User: The target is a cupin domain-containing protein from Actinomycetes: MIDVRPLDRTSLERAYGIDGQRLLPWPELNAPFEGAWCVLRAGAASTPHAHEEYEIFIAVKGSAELVVDDERHPFAAGDVVRLPPGSTHRVVNDGDEDFEYYGVWWDPAMSARFVARHEASRP
The starting binder is a nanobody, numbered sequentially rather than by an antibody scheme: EVQLVESGGGLVQPGRSLTLSCAASGFIIEGYNVGWYRQAPGKQRELVAAIDRRGTYYADSVKGRFTISRDNAKNSIYLQMNSLRPEDTALYYCAAWNGGGFGGKYWGQGTQVTVSS

Backbone model:
């Protein structure tokens, strides 16, 4: 049986210049990662920050720019970005429409087993 | 049992000050991002202040008036609210979270702050 959590755009929470809906808490999911659906309003920019957790951004709707350690990168729907741990990053939406993406982040220790699996699968 | 328990809310006149406290039990706050959210009726829940590895964050609407602090020895978080305005009226929640995204792994039940003449 599946458990569906729809996006509720009327109850997004505002933090760091972003409106979002958190993936957790969700005990049945028991995920080793966290995540959030993120909406960056037209003309807005997120507060820059850095952390040691591994993180990806998945662009879902629209386009924006991703700034990582002062370098600007296009960031548009369909893109998946791996953020280097410890990098300073923010998202800038200079456009006229809201930009939407999903962030997923996790503790570096959770990745150790997967590194070994990737090494084992090399040709 | 993990808990965050807020206290210090109340009814105050505009221009006055309040200090909110949040006591954590069942976990050690030192390793977490910590912060204060607020939500007024019919309004979006909003992070107003936080402490993370990079330092402190304040929403523009409270910058210069509110100060967040933590006391790791007492496993507690504080919000000093000065120059209170009617628009600061809300239910204030203490929160703790990991990672670089949106917080809220642990939440308190909230303490009401009402600013009215």
């Amino acid at each position: 049986m599946i458990d569906v959590r729809p996006l509720d755009r009327t109850s997004l929470e505002r933090a760091y210049g972003i409106d979002g809906q958190r993936l957790l808490p969700w005990p049945e999911l028991n995920a080793p990662f966290e995540g959030a659906w993120c909406v960056l309003r037209a003309g807005a920019a997120s507060t820059p920050h850095a952390h040691e957790e591994y993180e990806i951004f998945i662009a879902v709707k629209g386009s924006a720019e991703l700034v990582v350690d002062d370098e600007r990168h296009p960031f548009a729907a369909g893109d998946v970005v791996r953020l280097p741990p410890g990098s300073t990053h923010r998202v800038v939406n200079d456009g006229d429409e809201d930009f939407e993406y999903y962030g997923v982040w996790w503790d570096p220790a959770m990745s150790a087993r997967f590194v070994a699996r990737h090494e084992a699968s090399r040709p | 049992e993990v808990q965050l328990v807020e206290s210090g809310g109340g009814l105050v006149q505009p221009g006055r000050s309040l200090t909110l406290s949040c006591a954590a039990s069942g976990f050690i706050i030192e390793g977490y991002n910590v912060g204060w959210y607020r939500q007024a009726p019919g309004k979006q829940r909003e992070l107003v202040a936080a402490i993370d590895r990079r330092g402190t964050y304040y929403a523009d609407s409270v910058k210069g008036r509110f100060t967040i602090s933590r006391d790791n020895a007492k496993n507690s978080i504080y919000l000093q609210m000065n120059s209170l305005r009617p628009e600061d009226t809300a239910l204030y929640y203490c929160a703790a979270w990991n990672g670089g995204g949106f917080g809220g792994k642990y939440w308190g039940q909230g303490t009401q702050v009402t600013v009215s003449s």
Where do they meet?

Expert: All structures and effects on binding here are computed predictions, not measurements. The binder's framework runs alongside target Leu12 to Tyr16, pairing backbones with Arg14. CDR2 reaches target Tyr16 and the loop from Thr47 to Glu53, while CDR3 meets target Glu53 and the strands around Arg22.

User: Taking that as the working design, do Ala50→Val and Gly100→Ser impair binding?

Expert: Yes, predicted binding is severely impaired. Binder Ala50 in CDR2 grazes target Tyr16, and Gly100 in CDR3 lies near target His49, His51, Glu53 and Trp105. The variant has no reliable pose, and neither replacement can be blamed alone.

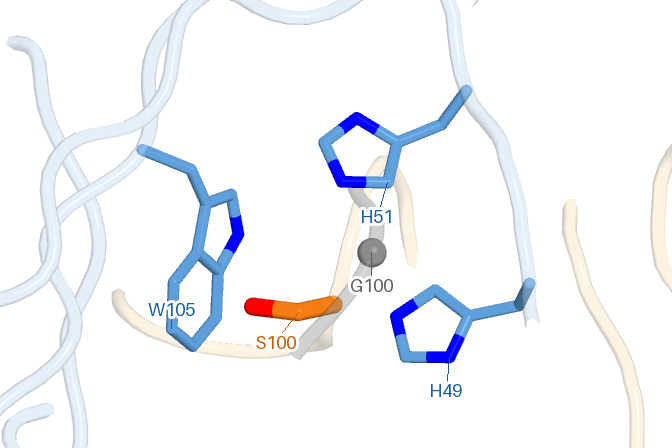
Gly100→Ser laid onto the working design's pose, with the old residue gray, the new orange, and target His49, His51 and Trp105 blue. In every panel, a dashed line is a polar contact in that particular model; some don't hold up in repeat predictions, and the text doesn't count them.

User: Sort Trp97→His with Asn98→Gly: stronger binder, weaker binder, or no change?

Expert: Weaker binder, as modelled. In CDR3, Trp97 brushes target Tyr16, and Asn98 brushes target Glu34, Glu53 and Trp105. A smaller ring and another glycine may loosen the loop, but the new contacts are uncertain.

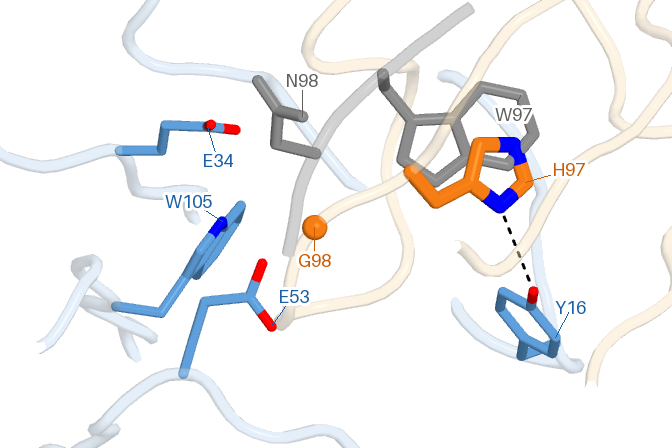
Trp97→His and Asn98→Gly with target Tyr16, Glu34, Glu53 and Trp105.

User: Tell me whether Tyr57→Ala binds better or worse than the working design.

Expert: Far worse, by prediction. Tyr57 in CDR2 rests against target Tyr16 and Thr47. Alanine's methyl group probably cannot replace that broad ring surface, and no dependable pose emerges.

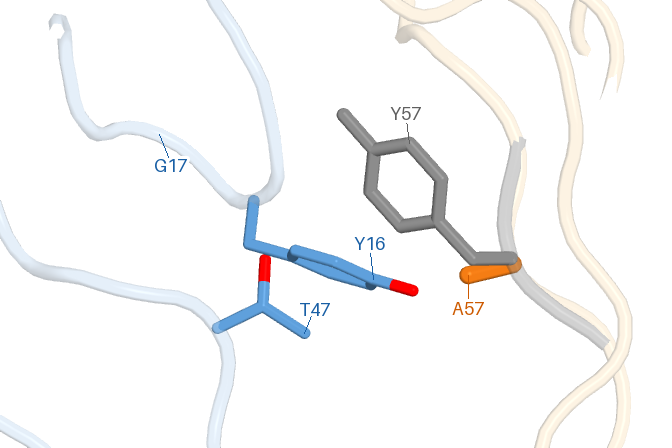
Tyr57→Ala on the working design's pose, with target Tyr16, Gly17 and Thr47.

User: Do Asp52→Leu and Tyr57→Ser impair binding?

Expert: Yes, computed binding drops sharply. Leucine removes a CDR2 charge at the edge of target Tyr16, while serine offers a hydroxyl without the ring that lies against that same tyrosine. Either could matter, and the variant's placement is unresolved.

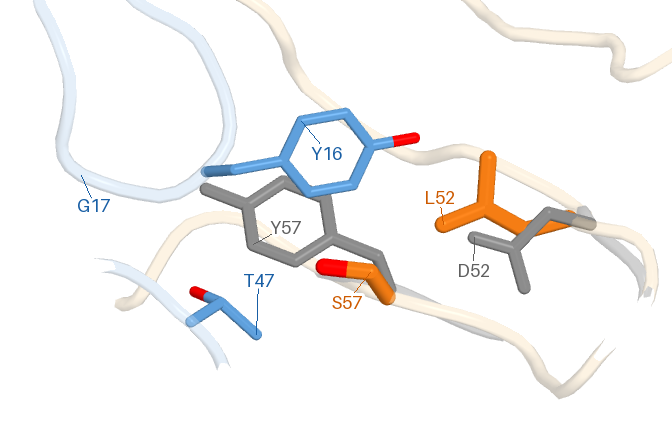
Asp52→Leu and Tyr57→Ser on the working design's pose, with target Tyr16, Gly17 and Thr47.

User: Which bin fits Tyr57→His with Gly99→Glu: stronger, weaker or unchanged?

Expert: Much weaker in the prediction, with no settled pose. Histidine offers target Tyr16 a smaller, more polar ring. The backbone of binder Gly99 hydrogen-bonds to target Glu53, so glutamate there may also bring like charges together.

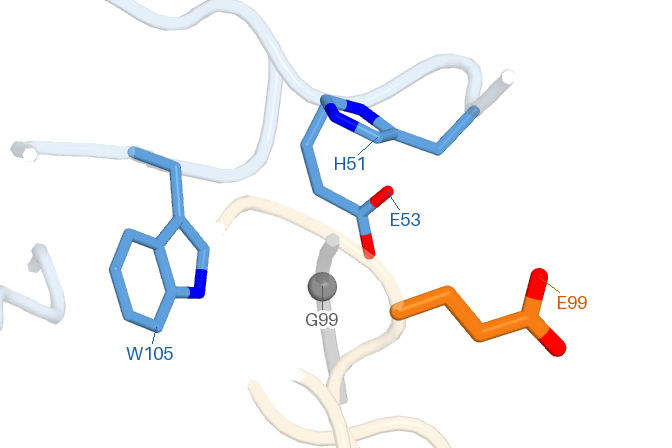
Gly99→Glu with target His51, Glu53 and Trp105.

User: Does Gly99→Trp leave binding better or worse?

Expert: Far worse, as modelled, and the bond to target Glu53 can no longer be traced. Tryptophan is uncharged, so tight space or a need for glycine's flexible backbone would fit both replacements here better than repulsion alone.

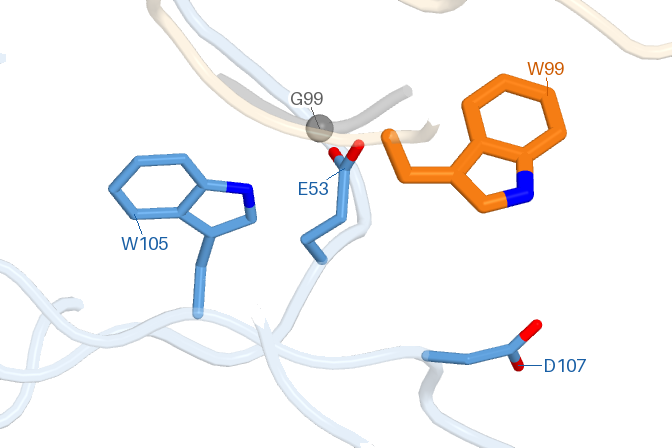
Gly99→Trp with target Glu53, Trp105 and Asp107.

User: Does Asp52→Ser impair binding?

Expert: Yes, a large loss is predicted, with no trustworthy pose. Binder Asp52 only skims target Tyr16, so its contacts do not explain the size of the effect.

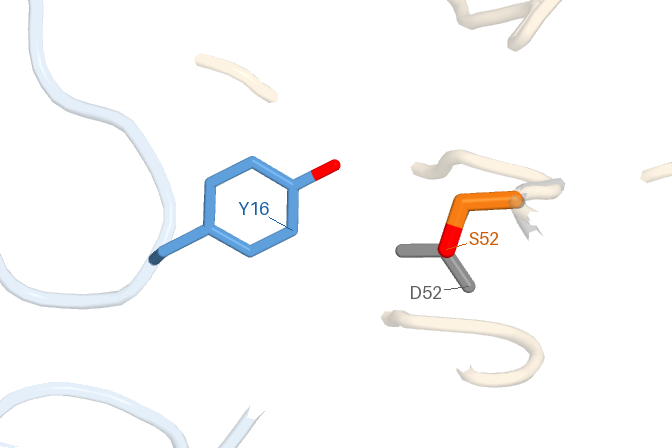
Asp52→Ser on the working design's pose, with target Tyr16.

User: Sort Gly100→Leu: stronger, weaker or no change?

Expert: Weaker, by prediction, and the binder cannot be placed reliably. A branched, oily side chain may be a poor match for target His49, His51 and Glu53, the glycine's polar neighbors.

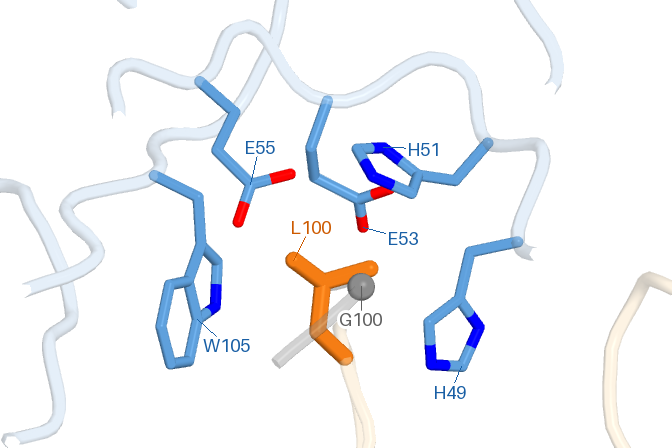
Gly100→Leu with target His49, His51, Glu53, Glu55 and Trp105.

User: Tell me whether Phe102→Asn binds better or worse.

Expert: Far worse, as computed. Phe102 in CDR3 nestles against target Ala15, Ile18, Asp19, Gly20, Arg22 and Ala36. Small, polar asparagine probably cannot cover that strand surface, and its own contacts are undetermined.

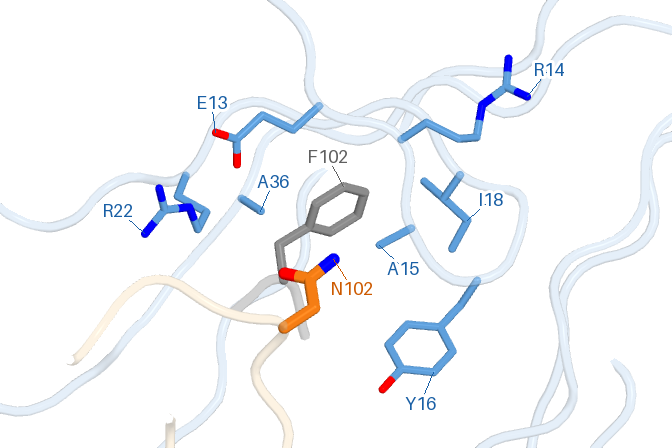
Phe102→Asn with target Ala15, Ile18, Arg22 and Ala36.

User: Does Gly100→Asn impair binding?

Expert: No, it greatly improves predicted binding and joins the working design. Where glycine makes only glancing contact, asparagine hydrogen-bonds to target His51 and Glu55, leans on His51 and Trp105, and bonds to Glu53 through its backbone. Its amide seems to supply both the polarity leucine lacks and more reach than serine.

Elsewhere, binder Arg53 switches its salt bridge from target Glu53 to Glu52, binder Tyr37 meets target Glu13, and binder Phe102 trades packing against target Arg22 for a backbone bond. Binder Arg54 stops resting on target His49.

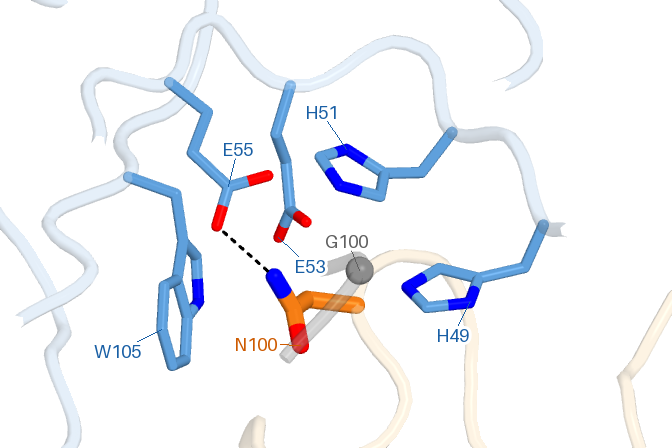
Gly100→Asn with target His49, His51, Glu53, Glu55 and Trp105.

User: Against that working design, is Asn98→Arg with Gly103→Ser stronger, weaker or unchanged?

Expert: Much weaker, as modelled. Both CDR3 positions keep only faint contacts, 98 with target Glu53 and 103 with target Arg22, Glu34 and Trp105. However, binder Phe102 loses its packing against target Ala15 and its backbone bond to Arg22, suggesting that the loop shifts.

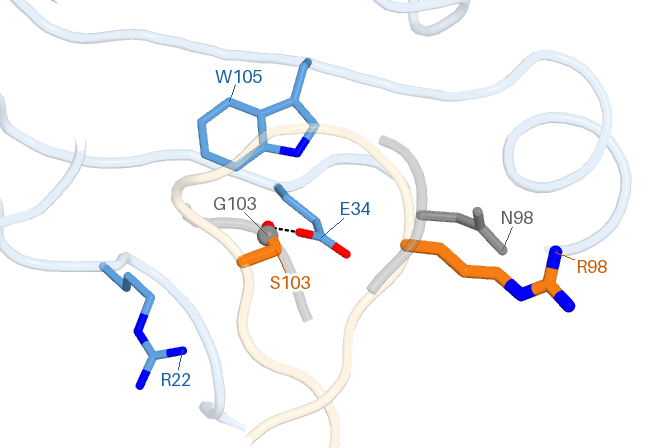
Asn98→Arg and Gly103→Ser with target Arg22, Glu34 and Trp105.

User: Do Ile28→Thr and Gly101→Pro leave binding better or worse?

Expert: Better, by prediction, and both enter the working design. Binder Gly101 hardly reaches target Tyr16, whereas proline presses against Tyr16 and His49 and may stiffen CDR3. Binder Phe102 gains packing against target Arg22 and Ala36, and binder Arg54 returns to target His49, though binder Asn100 loses its bond to target His51. Position 28 in CDR1 makes no lasting contact either way, so proline is the likelier contributor, but no variant isolates it.

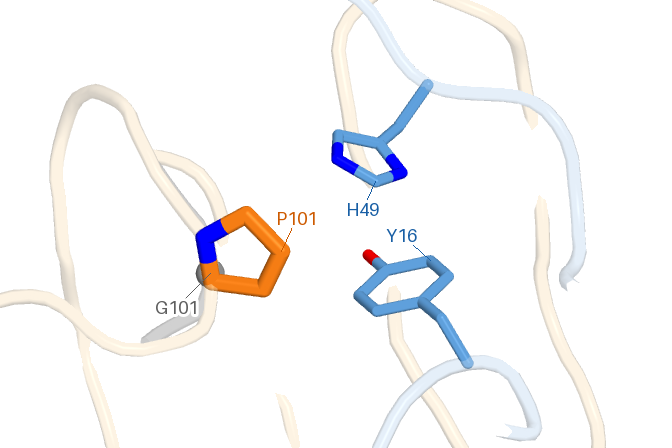
Gly101→Pro with target Tyr16 and His49.

User: Do Trp97→Tyr and Gly103→Ser impair binding?

Expert: Yes, predicted binding is impaired. Light contacts become hydrogen bonds, from the tyrosine to target Tyr16 and from the serine to target Glu34 and Trp105. Those gains do not explain the loss; perhaps tryptophan's bulk supports the binder's loop.

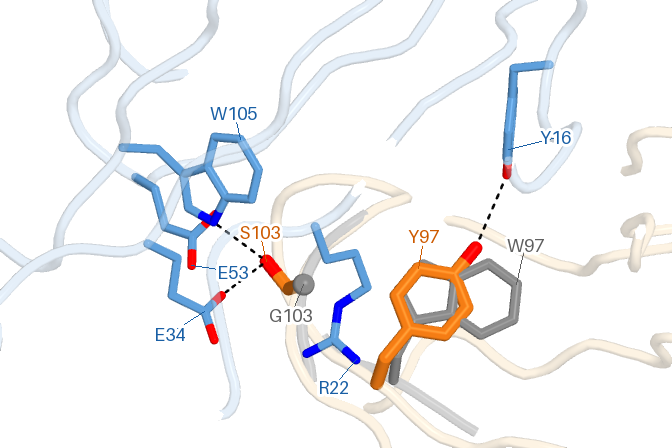
Trp97→Tyr and Gly103→Ser with target Tyr16, Arg22, Glu34, Glu53 and Trp105.

User: Sort Tyr57→His with Phe102→Gln: stronger, weaker or no change?

Expert: Much weaker, as computed, with no credible pose. In the working design, Tyr57 lies against target Tyr16 and Thr47 and bonds to the Tyr16 backbone, while binder Phe102 covers a patch now including target Glu13 and Trp105. More polar replacements probably sacrifice that packing, though their effects cannot be separated.

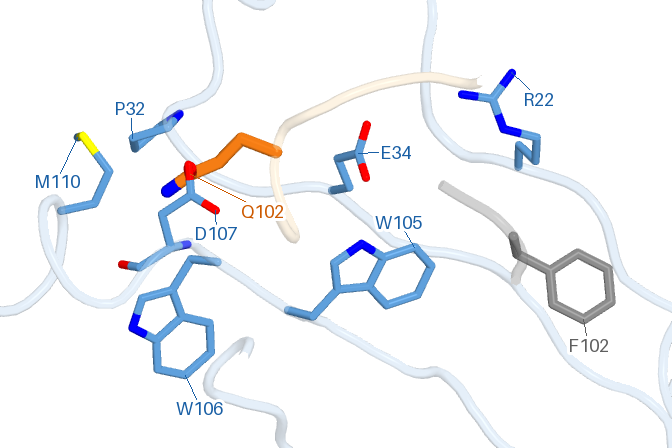
Phe102→Gln on the working design's pose, with target Arg22, Glu34 and Trp105.

User: Tell me whether Asp52→Met binds better or worse.

Expert: Far worse in the prediction, and the pose is uncertain. Binder Asp52 now hydrogen-bonds to target Tyr16, a role methionine fills poorly. Together with the serine and leucine variants, this suggests the short carboxylate matters, possibly also in shaping CDR2.

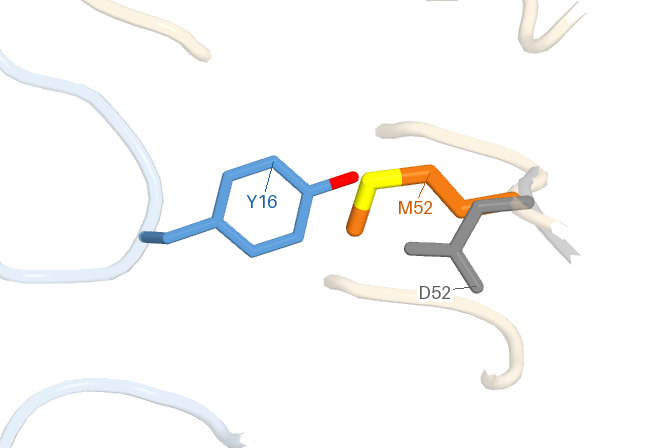
Asp52→Met on the working design's pose, with target Tyr16.

User: Does Gly103→Ser alone impair binding?

Expert: No; predicted binding stays about equal, and the working design keeps glycine. Serine turns marginal contact into hydrogen bonds with target Glu53 and Trp105, which may only repay the cost of displacing water. The earlier losses involving this serine therefore probably stem from its partner replacements or the combinations.

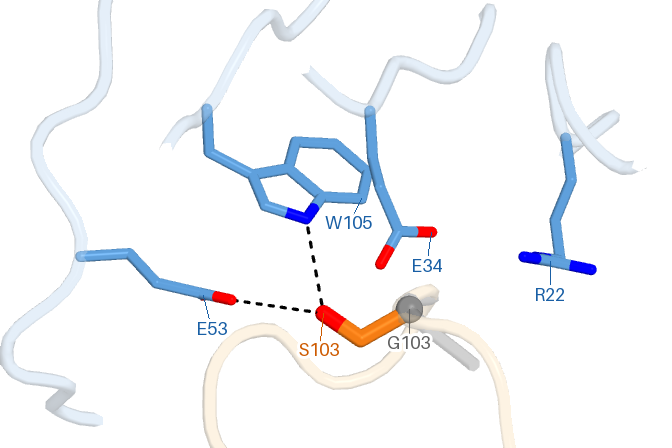
Gly103→Ser with target Arg22, Glu34, Glu53 and Trp105.

User: Which design is best overall?

Expert: The one carrying Ile28→Thr, Gly100→Asn and Gly101→Pro, predicted to bind far better than the start: EVQLVESGGGLVQPGRSLTLSCAASGFTIEGYNVGWYRQAPGKQRELVAAIDRRGTYYADSVKGRFTISRDNAKNSIYLQMNSLRPEDTALYYCAAWNGNPFGGKYWGQGTQVTVSS

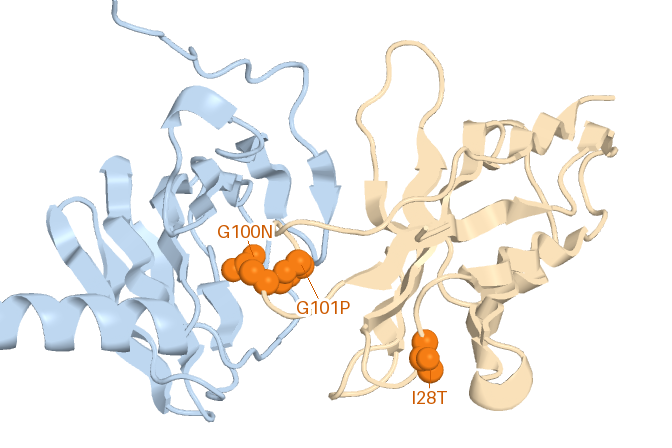
The final complex, with the target pale blue, the binder pale orange, and side chains that differ from the start as orange spheres.

User: What does this target want from a binder?

Expert: The predictions favor a CDR3 with an amide at 100 to reach target Glu55 and Trp105, probably proline at 101 against target Tyr16 and His49, and a nonpolar aromatic ring at 102 over the strands. In CDR2, they favor Asp52 and Tyr57, both engaging target Tyr16. Binder framework residues 44 to 47, never varied here, line the stretch around target Arg14.

They also favor keeping binder Gly99 and, less certainly, Trp97 and Asn98. They disfavor small or polar substitutes for the rings at 57 and 102, bulk at 99 and an oily side chain at 100. Extra hydrogen bonds alone, as at 103, need not improve predicted binding.